# Supplementary Note: Residue Swaps in an Antibody Fv Against a DUF5659 Domain-Containing Protein

The target is a DUF5659 domain-containing protein, and the binder is an antibody Fv made of a heavy (H:) and a light (L:) variable domain. Binder residues carry these prefixes and target residues carry none. Numbering runs sequentially along each chain.

Target sequence: MNNKESKVIVTDKTQLIYLTSKGIKPNDVNRVGNQVQVTYNYDEYFKKANLDFMTDSQFKDYRMAEKTVEQLLRTTI

Starting design: VH: QVQLVQSGAEVKKPGASVKVSCKASGYTSNFYFMHWVRQAPGQGLEWIGEFLILTPLANYNEKFKSKATMTVDTSTNTAYMELSSLRSEDTAVYYCASEHLDDSSGALDYWGQGTLVTVSS VL: DIQMTQSPSSLSASVGDRVTITCSASSSISYVYWYQQKPGKAPKLLIYDTSKLASGVPSRFSGSGSGTDYTFTISSLQPEDIATYYCQQLYGNYLTFGQGTKVEIK

Modelled complex:
Amino acid sequence: MNNKESKVIVTDKTQLIYLTSKGIKPNDVNRVGNQVQVTYNYDEYFKKANLDFMTDSQFKDYRMAEKTVEQLLRTTI
Amino acid sequence: QVQLVQSGAEVKKPGASVKVSCKASGYTSNFYFMHWVRQAPGQGLEWIGEFLILTPLANYNEKFKSKATMTVDTSTNTAYMELSSLRSEDTAVYYCASEHLDDSSGALDYWGQGTLVTVSS
Amino acid sequence: DIQMTQSPSSLSASVGDRVTITCSASSSISYVYWYQQKPGKAPKLLIYDTSKLASGVPSRFSGSGSGTDYTFTISSLQPEDIATYYCQQLYGNYLTFGQGTKVEIK
């Protein structure tokens, strides 16, 4: 079945930490240039954890605040 | 500040195994690589492998895949490297070194003090 | 695997001399890293991303290069610079060091 052979690459630090906290096991880690790429099976456990991550308002609010702080640091001496 | 503190020197006979530890402090997350590097007496640096502490997944130098096993205990922030079937040519100082990933990577920013493993008949 | 060929293997120079060490990759790479190792000590990062100085590293150290050819320079050699110097690259999942260059004072 295509789902059992499907893989997904995750590169976002916050997402990687979240998936790990939910016990989602990765397949391998690879480098493309300086980017670290972690590969997961695109299975029901990953899909649920990833959906929860993408839709969780706490993480959404945190990511918005992170971008705001990042902009402030760039414009501060 | 990040510090890497390694276990003490070991003297082993050929055929034995040894486990070297590397305790990390000063990291705020497990999103970093721990590397292991060896240096035989009077020789250059030789990379053994890397271990992404968060996952934890390893990539080995092919030369060392059957020789070295890297592990981590995240509850104590301690990385381990076990060397099996020791031979005299495995006599070397073994370093742990960490790679910070938040901006750009590829640099071994912090190094342990080294662990001398001597293999003698 | 990408091999890193470092040259020279050793050199002797006087205090104040300009010292140049080269590192050649067997195929094109993006970045090189330079380390200093004094006898009995762990290596210390000097240069990252080819040309950027690590924190606390004196400005007499510099790096440059692209593609396959990279250069490390000490603009004015000091007695405390006696050490062995290594280049390093990281390509895919494989890290390679050059063979090292031993720098001595005449």

All structures and outcomes here are computed, not measured; they are what a structure prediction model expects, and real binding may differ.

The site combines one face of a helix (Lys13, Leu16, Ile17, Thr20) with strands and loops running from Pro26 to Val38. It offers greasy patches, exposed backbone, and two positive charges, Lys13 and Arg31. In the starting model, H:Glu50 and H:Glu99 pair with Arg31, H:Asp102 pairs with Lys13, and H:Phe31 and H:Leu54 cover the helix. The light chain reaches Asn30, Arg31 and Asn34. Each trial is compared with the working design, the best so far.

## 1. Trial 1: H:L54N

The swap H:L54N, in CDR-H2, is disfavored by the calculation, and the working design stays as it is. H:Leu54 rests against Leu16, Ile17 and Thr20; H:Asn54 keeps only a slight touch on Thr20. H:Asn30 gains contacts with Ile17 and Thr20, but these do not make up the difference. A likely reason is that a short polar side chain fills this greasy helix face poorly.

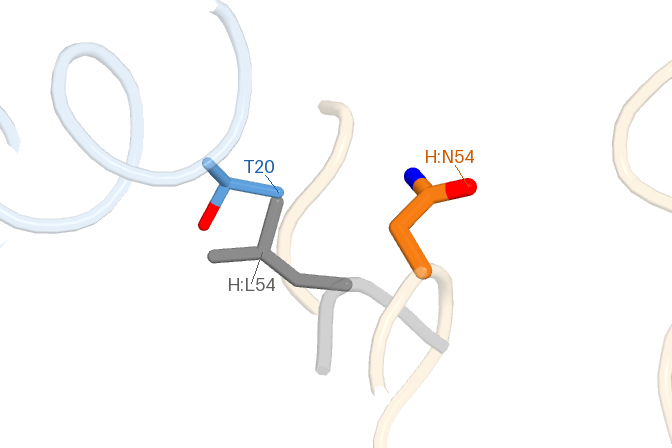
H:L54N near target Thr20, with the old side chain in gray, the new one in orange and target residues in blue. Only one of the repeated predictions is pictured each time, with dashes for its possible hydrogen bonds; only those that persist from model to model count as bonds in the text.

## 2. Trial 2: H:F31P, H:H35S and H:E99D

Together, the swaps H:F31P and H:H35S in CDR-H1 and H:E99D in CDR-H3 are strongly disfavored, and none is kept. Before them, H:Phe31 covers Lys13 and Leu16, H:His35 grazes Arg31, and H:Glu99 forms a salt bridge with Arg31. The model cannot place any of the three replacements with confidence, so their contacts cannot explain the drop, and the trial does not show which swap matters most.

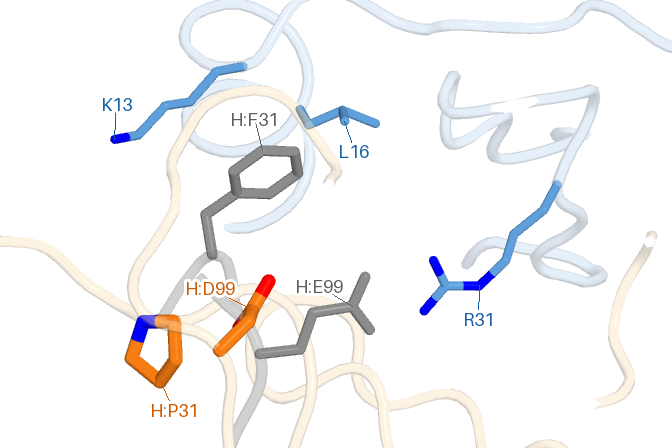
H:F31P and H:E99D, laid onto the earlier design's pose, near target Lys13, Leu16 and Arg31.

## 3. Trial 3: H:S29D and L:G92N

The pair H:S29D, in CDR-H1, and L:G92N, in CDR-L3, is favored by the calculation, and both swaps enter the working design. H:Ser29 only grazes Lys13, whereas H:Asp29 forms a salt bridge with it and also touches Ile17. L:Asn92 gains hydrogen bonds to Gly33, through both its backbone and its side chain. An acid facing a lysine is a plausible source of the gain, but this trial alone cannot divide the credit.

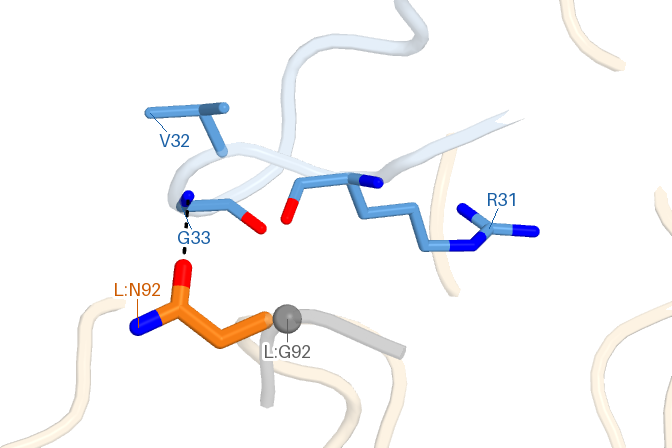
L:G92N near target Arg31, Val32 and Gly33.

## 4. Trial 4: L:N92G

The swap L:N92G returns this CDR-L3 position to glycine, and computed binding stays about the same; the working design keeps L:Asn92. The hydrogen bonds to Gly33 disappear, as do contacts from L:Tyr91 to Gly33 and from L:Asn93 to Arg31. Since losing them costs almost nothing, the gain in Trial 3 probably comes mostly from H:Asp29.

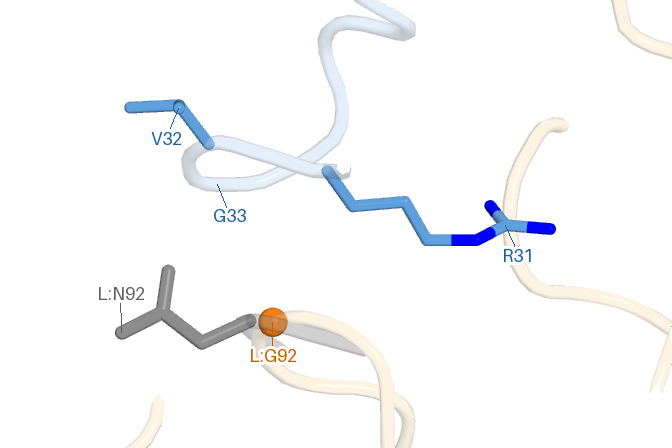
L:N92G near target Arg31, Val32 and Gly33.

## 5. Trial 5: H:F31Y

The swap H:F31Y, in CDR-H1, raises computed binding, and H:Tyr31 joins the working design. The listed contacts do not explain why: both the old and the new ring rest on Lys13 and Leu16. The one chemical difference is a hydroxyl, which may suit a spot that is part greasy helix and part charged lysine.

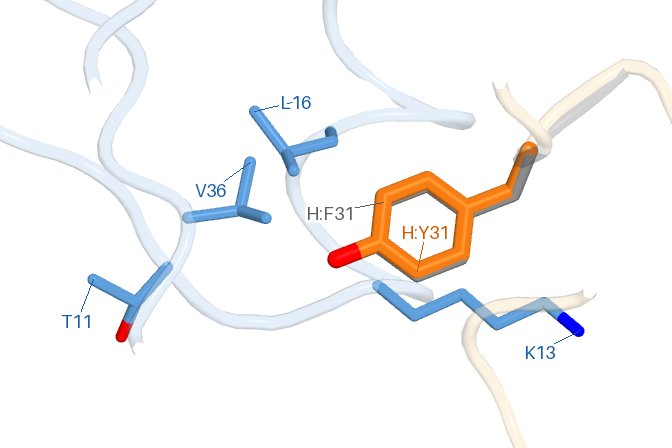
H:F31Y near target Thr11, Lys13, Leu16 and Val36.

## 6. Trial 6: H:E99G, H:D102E and L:S30D

With H:E99G and H:D102E in CDR-H3 and L:S30D in CDR-L1, computed binding barely moves, and the swaps are not carried forward. H:Gly99 loses the salt bridge to Arg31, while H:Glu102 keeps the one to Lys13 and L:Asp30 keeps the hydrogen bond to Asn34. H:Glu50 now packs against Arg31, and H:Ser105 gains hydrogen bonds to Arg31 and Asn34. These new contacts may offset the lost charge pair.

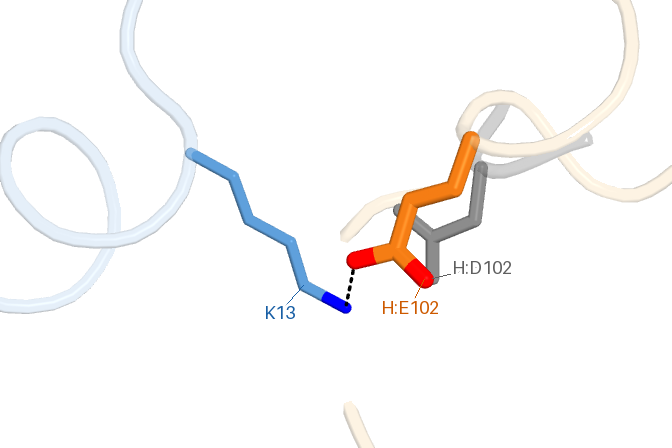
H:D102E near target Lys13.

## 7. Trial 7: H:Y31E, H:L52M and L:N92Q

The combination of H:Y31E in CDR-H1, H:L52M in CDR-H2 and L:N92Q in CDR-L3 is strongly disfavored, so the working design stands. H:Glu31 pairs with Lys13 and Arg63 and touches Ile17, and H:Met52 reaches Val29, Val36 and Val38. Yet the pose shifts: H:Asp29 loses its salt bridge with Lys13, H:Leu54 leaves Thr20, and L:Gln92 lacks the bonds to Gly33. Perhaps H:Glu31 merely competes with H:Asp29 for the same lysine, though the swaps are not separated.

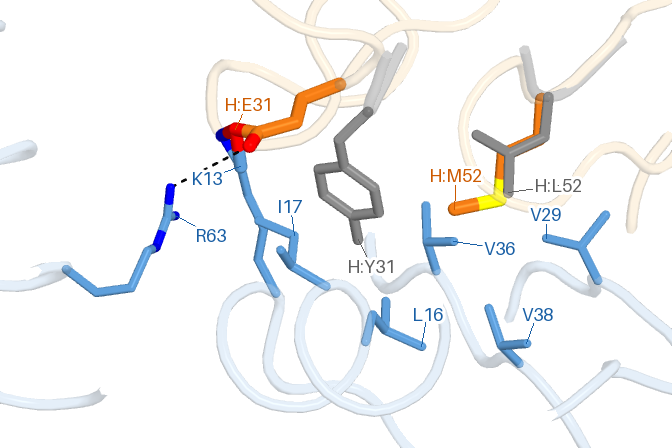
H:Y31E and H:L52M, with the old binder laid onto the new pose, near target Lys13, Leu16, Ile17, Val29, Val36, Val38 and Arg63.

## 8. Trial 8: H:S105N, L:Y31I and L:L90F

The set of H:S105N in CDR-H3, L:Y31I in CDR-L1 and L:L90F in CDR-L3 lowers computed binding and is dropped. L:Tyr31 packs against Asn34, but L:Ile31 scarcely meets it. L:Phe90 still covers Arg31 but loses the backbone hydrogen bond to Asn34, and L:Asn93 no longer packs on Arg31. H:Asn105 makes no better contact than the serine did. The weaker hold on Asn34 may contribute, with no single swap to blame.

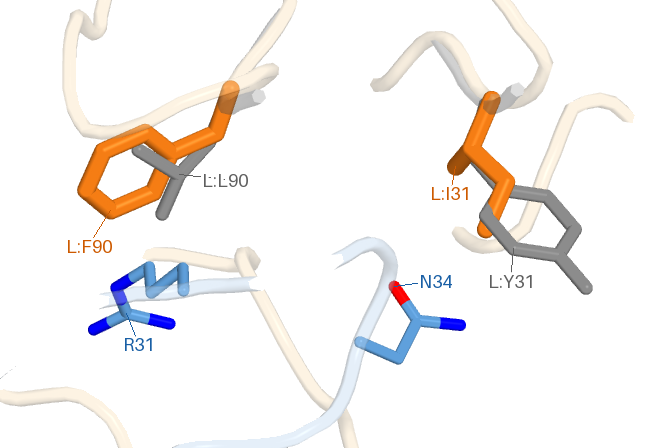
L:L90F and L:Y31I, with the old binder laid onto the new pose, near target Arg31 and Asn34.

## 9. Trial 9: H:D29A, L:L90W and L:N93S

Swapping H:D29A in CDR-H1 together with L:L90W and L:N93S in CDR-L3 is strongly disfavored, and the working design is unchanged. H:Ala29 has no steady contact where H:Asp29 pairs with Lys13. L:Trp90 still packs on Arg31 but loses its backbone bond to Asn34. L:Ser93 keeps a hydrogen bond to the backbone of Arg31 and gives up the one to Asn30. The missing charge pair is a reasonable suspect, but the light-chain losses are tangled with it.

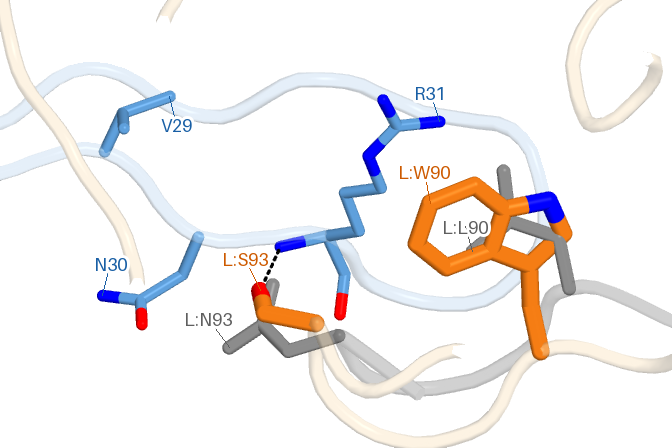
L:N93S and L:L90W near target Val29, Asn30 and Arg31.

## 10. Trial 10: H:E50Y, H:N59S and H:D102Q

The trio H:E50Y and H:N59S in CDR-H2 and H:D102Q in CDR-H3 is strongly disfavored and goes no further. H:Tyr50 only brushes Arg31, where H:Glu50 forms a salt bridge. H:Gln102 still touches and hydrogen-bonds Lys13, but without a charge. H:Ser59 loses even the faint contact H:Asn59 has with Val29. Two acids facing two basic residues are gone at once, which probably accounts for much of the fall.

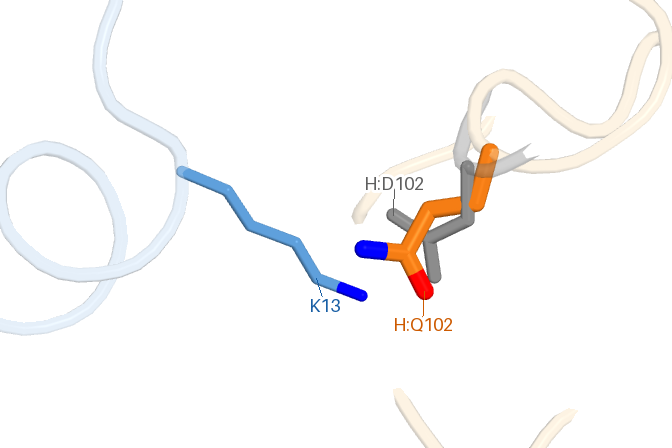
H:D102Q near target Lys13.

## 11. Trial 11: H:Y31P

The single swap H:Y31P, in CDR-H1, is strongly disfavored, and H:Tyr31 stays. The ring's contacts with Lys13 and Leu16 give way to a contact between H:Pro31 and Ile17. The pose shifts as well: H:Asp29 loses its salt bridge with Lys13, and H:Leu54 leaves Leu16 and Ile17. New contacts from H:Phe33 and H:Leu52 to Val29 do not compensate. Proline's rigid backbone may disturb the loop that also holds H:Asp29.

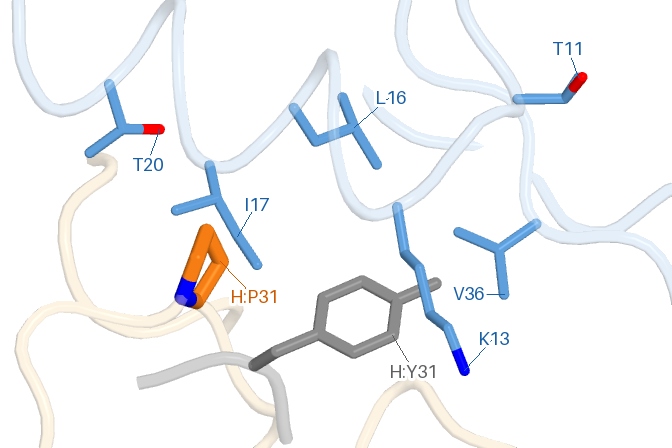
H:Y31P near target Thr11, Lys13, Leu16, Ile17, Thr20 and Val36.

## 12. Trial 12: H:P56E, H:G106K and L:N92G

The set of H:P56E in CDR-H2, H:G106K in CDR-H3 and L:N92G in CDR-L3 is favored by the calculation, and all three swaps are carried forward. H:Gly106 makes no contact, whereas H:Lys106 packs on Asn34 and hydrogen-bonds its backbone. H:Glu56, like the proline before it, touches nothing steadily. L:Gly92 again gives up the bonds to Gly33, a change that is nearly neutral alone in Trial 4. H:Lys106 is therefore the likeliest contributor, though H:Glu56 is not ruled out.

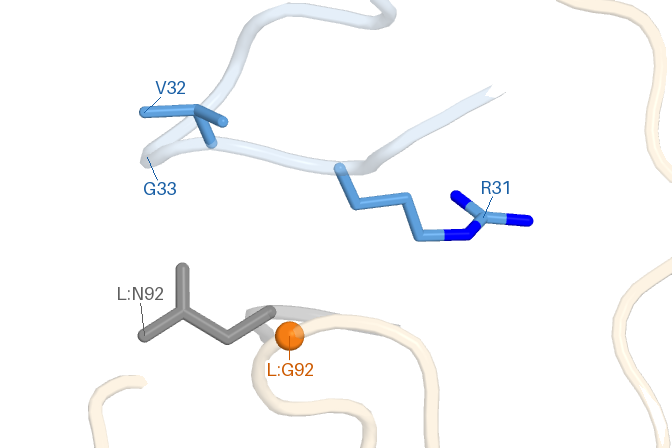
L:N92G near target Arg31, Val32 and Gly33.

## 13. Trial 13: H:Y31L, H:L101N and L:G92D

Together, H:Y31L in CDR-H1, H:L101N in CDR-H3 and L:G92D in CDR-L3 are strongly disfavored, and the working design holds. H:Leu31 loses touch with Lys13, and H:Asn101 with Val36, while L:Asp92 gains hydrogen bonds to Gly33. The pose shifts, breaking the salt bridges from H:Asp29 and H:Asp102 to Lys13 and leaving H:Asp29 near Glu66, a like charge. That loss of charge pairing fits the result, whichever swap causes it.

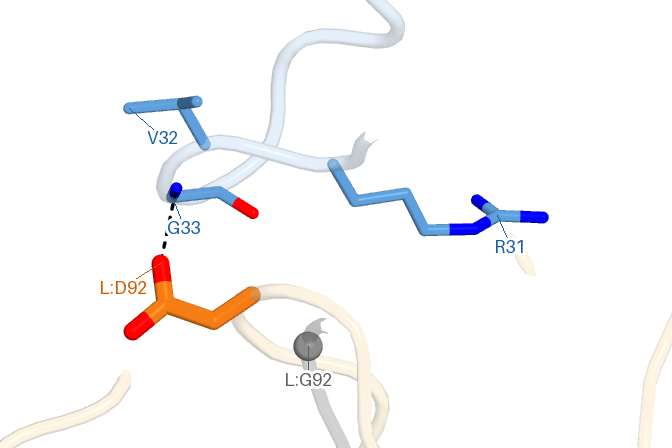
L:G92D near target Arg31, Val32 and Gly33.

## 14. Trial 14: H:E50D, H:N59D and L:Y31F

The swaps H:E50D and H:N59D in CDR-H2 and L:Y31F in CDR-L1 are, as a group, strongly disfavored and are left out. H:Asp50 keeps the salt bridge to Arg31, and L:Phe31 grazes Asn34 much as the tyrosine does. H:Asp59, however, loses the hydrogen bond to the backbone of Val29, and H:Phe33 comes away from Val36. These losses point the right way but look small beside the size of the drop.

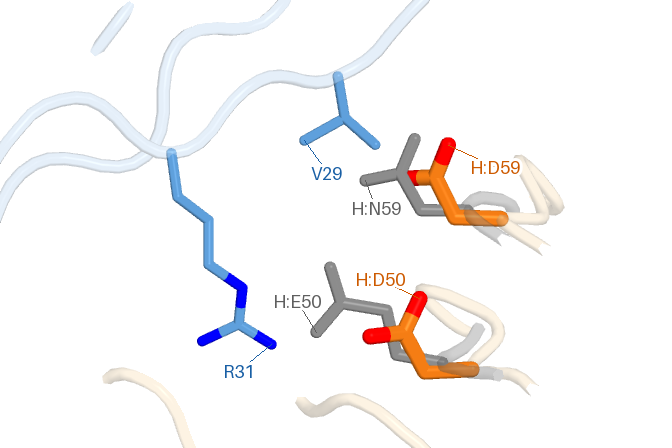
H:E50D and H:N59D near target Val29 and Arg31.

## 15. Trial 15: H:D29S, H:Y31F and H:K106G

Reverting three positions at once, with H:D29S and H:Y31F in CDR-H1 and H:K106G in CDR-H3, lowers computed binding, and the working design keeps its residues. H:Ser29 only grazes Lys13 and Ile17, and H:Gly106 loses the contacts with Asn34. H:Phe31 rests on Lys13 and Leu16. The lost salt bridge and lost lysine contacts probably both count, in unknown proportion.

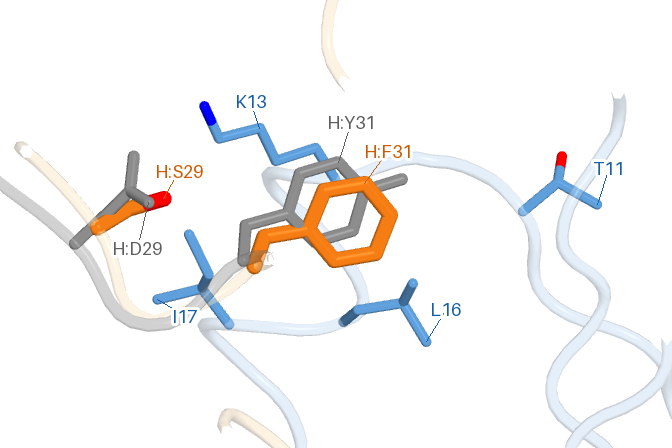
H:Y31F and H:D29S near target Thr11, Lys13, Leu16 and Ile17.

## 16. Trial 16: H:D29Y, H:L57Q and H:D102E

The combination of H:D29Y in CDR-H1, H:L57Q in CDR-H2 and H:D102E in CDR-H3 is disfavored, and nothing changes in the working design. H:Tyr29 packs on Ile17 and Glu66 and hydrogen-bonds Glu66, but cannot replace the charge pair with Lys13. H:Gln57 keeps Pro26, Asp28 and Val29 but loses Asn27. H:Glu102 still pairs with Lys13 while sitting near Glu70, a like charge. The missing H:Asp29 is a plausible cause, not an isolated one.

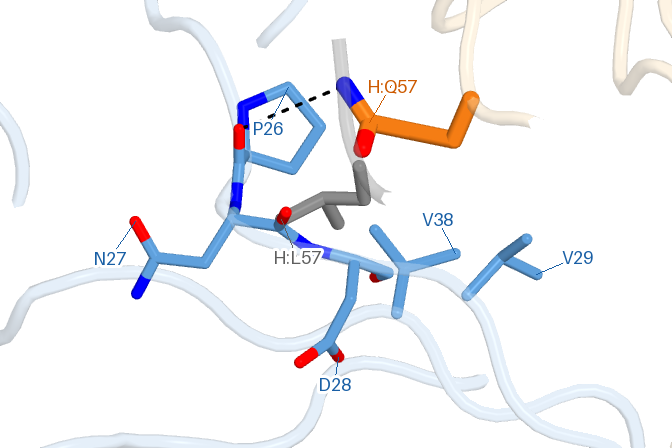
H:L57Q near target Pro26, Asn27, Asp28, Val29 and Val38.

## 17. Trial 17: H:Y31Q

The lone swap H:Y31Q, in CDR-H1, is strongly disfavored, and H:Tyr31 remains. H:Gln31 still touches Lys13 and adds Ile17, so contact at this position is not lost. What disappears is the salt bridge between H:Asp29 and Lys13. The aromatic ring may help keep that neighboring pair in place.

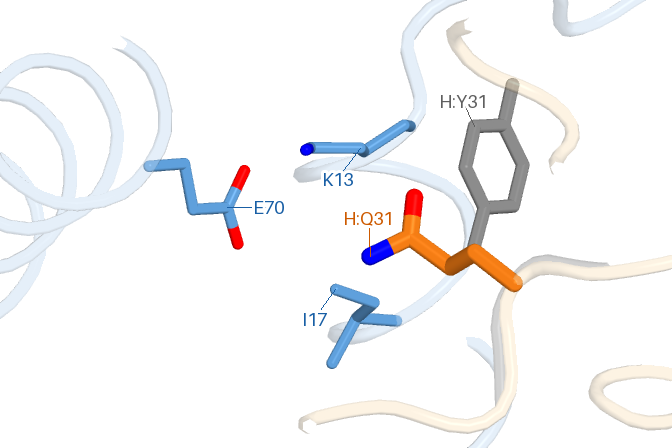
H:Y31Q, with the old binder laid onto the new pose, near target Lys13, Ile17 and Glu70.

## The final design

The overall best is the design set in Trial 12. It differs from the start by H:S29D, H:F31Y, H:P56E and H:G106K, its light chain is back to the starting sequence, and the calculation strongly favors it over the start.

Final design: VH: QVQLVQSGAEVKKPGASVKVSCKASGYTDNYYFMHWVRQAPGQGLEWIGEFLILTELANYNEKFKSKATMTVDTSTNTAYMELSSLRSEDTAVYYCASEHLDDSSKALDYWGQGTLVTVSS VL: DIQMTQSPSSLSASVGDRVTITCSASSSISYVYWYQQKPGKAPKLLIYDTSKLASGVPSRFSGSGSGTDYTFTISSLQPEDIATYYCQQLYGNYLTFGQGTKVEIK

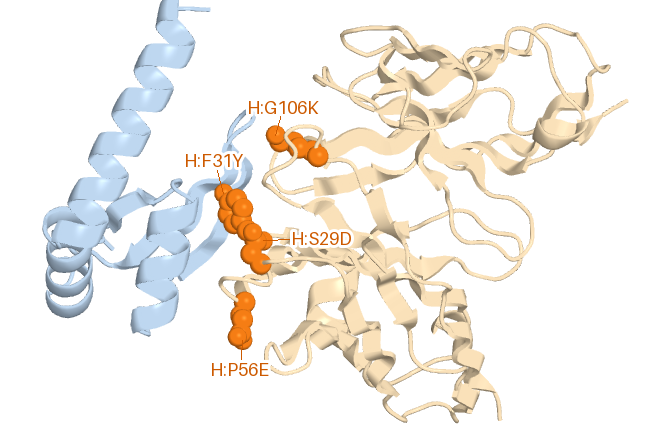
The whole final complex, with the target in pale blue, the binder in pale orange and the side chains that differ from the start as orange spheres.

## What this target wants from a binder

The predictions favor acids facing the two basic residues. For Lys13, these are H:Asp29 and H:Asp102: every replacement of H:Asp29 falls in a disfavored group, while glutamate at 102 appears once in a neutral group and once in a disfavored one. For Arg31, H:Glu50 looks worth keeping, though its swaps are never tested alone; H:Glu99 seems more dispensable, since glycine there is tolerated in one combination.

Position H:31 calls for an aromatic ring, with tyrosine favored over phenylalanine. Proline and glutamine fail there on their own, and glutamate and leucine fail in company. H:Leu54 should stay greasy against the helix, and H:Leu57 and H:Leu101 are sensibly left alone, on weaker evidence.

At the Asn34 edge, a long side chain such as H:Lys106 is expected to help. L:92 accepts glycine or asparagine almost equally, so extra hydrogen bonds to Gly33 appear to add little. Above all, the predictions advise against swaps that disturb CDR-H1, where the salt bridge to Lys13 is easily lost.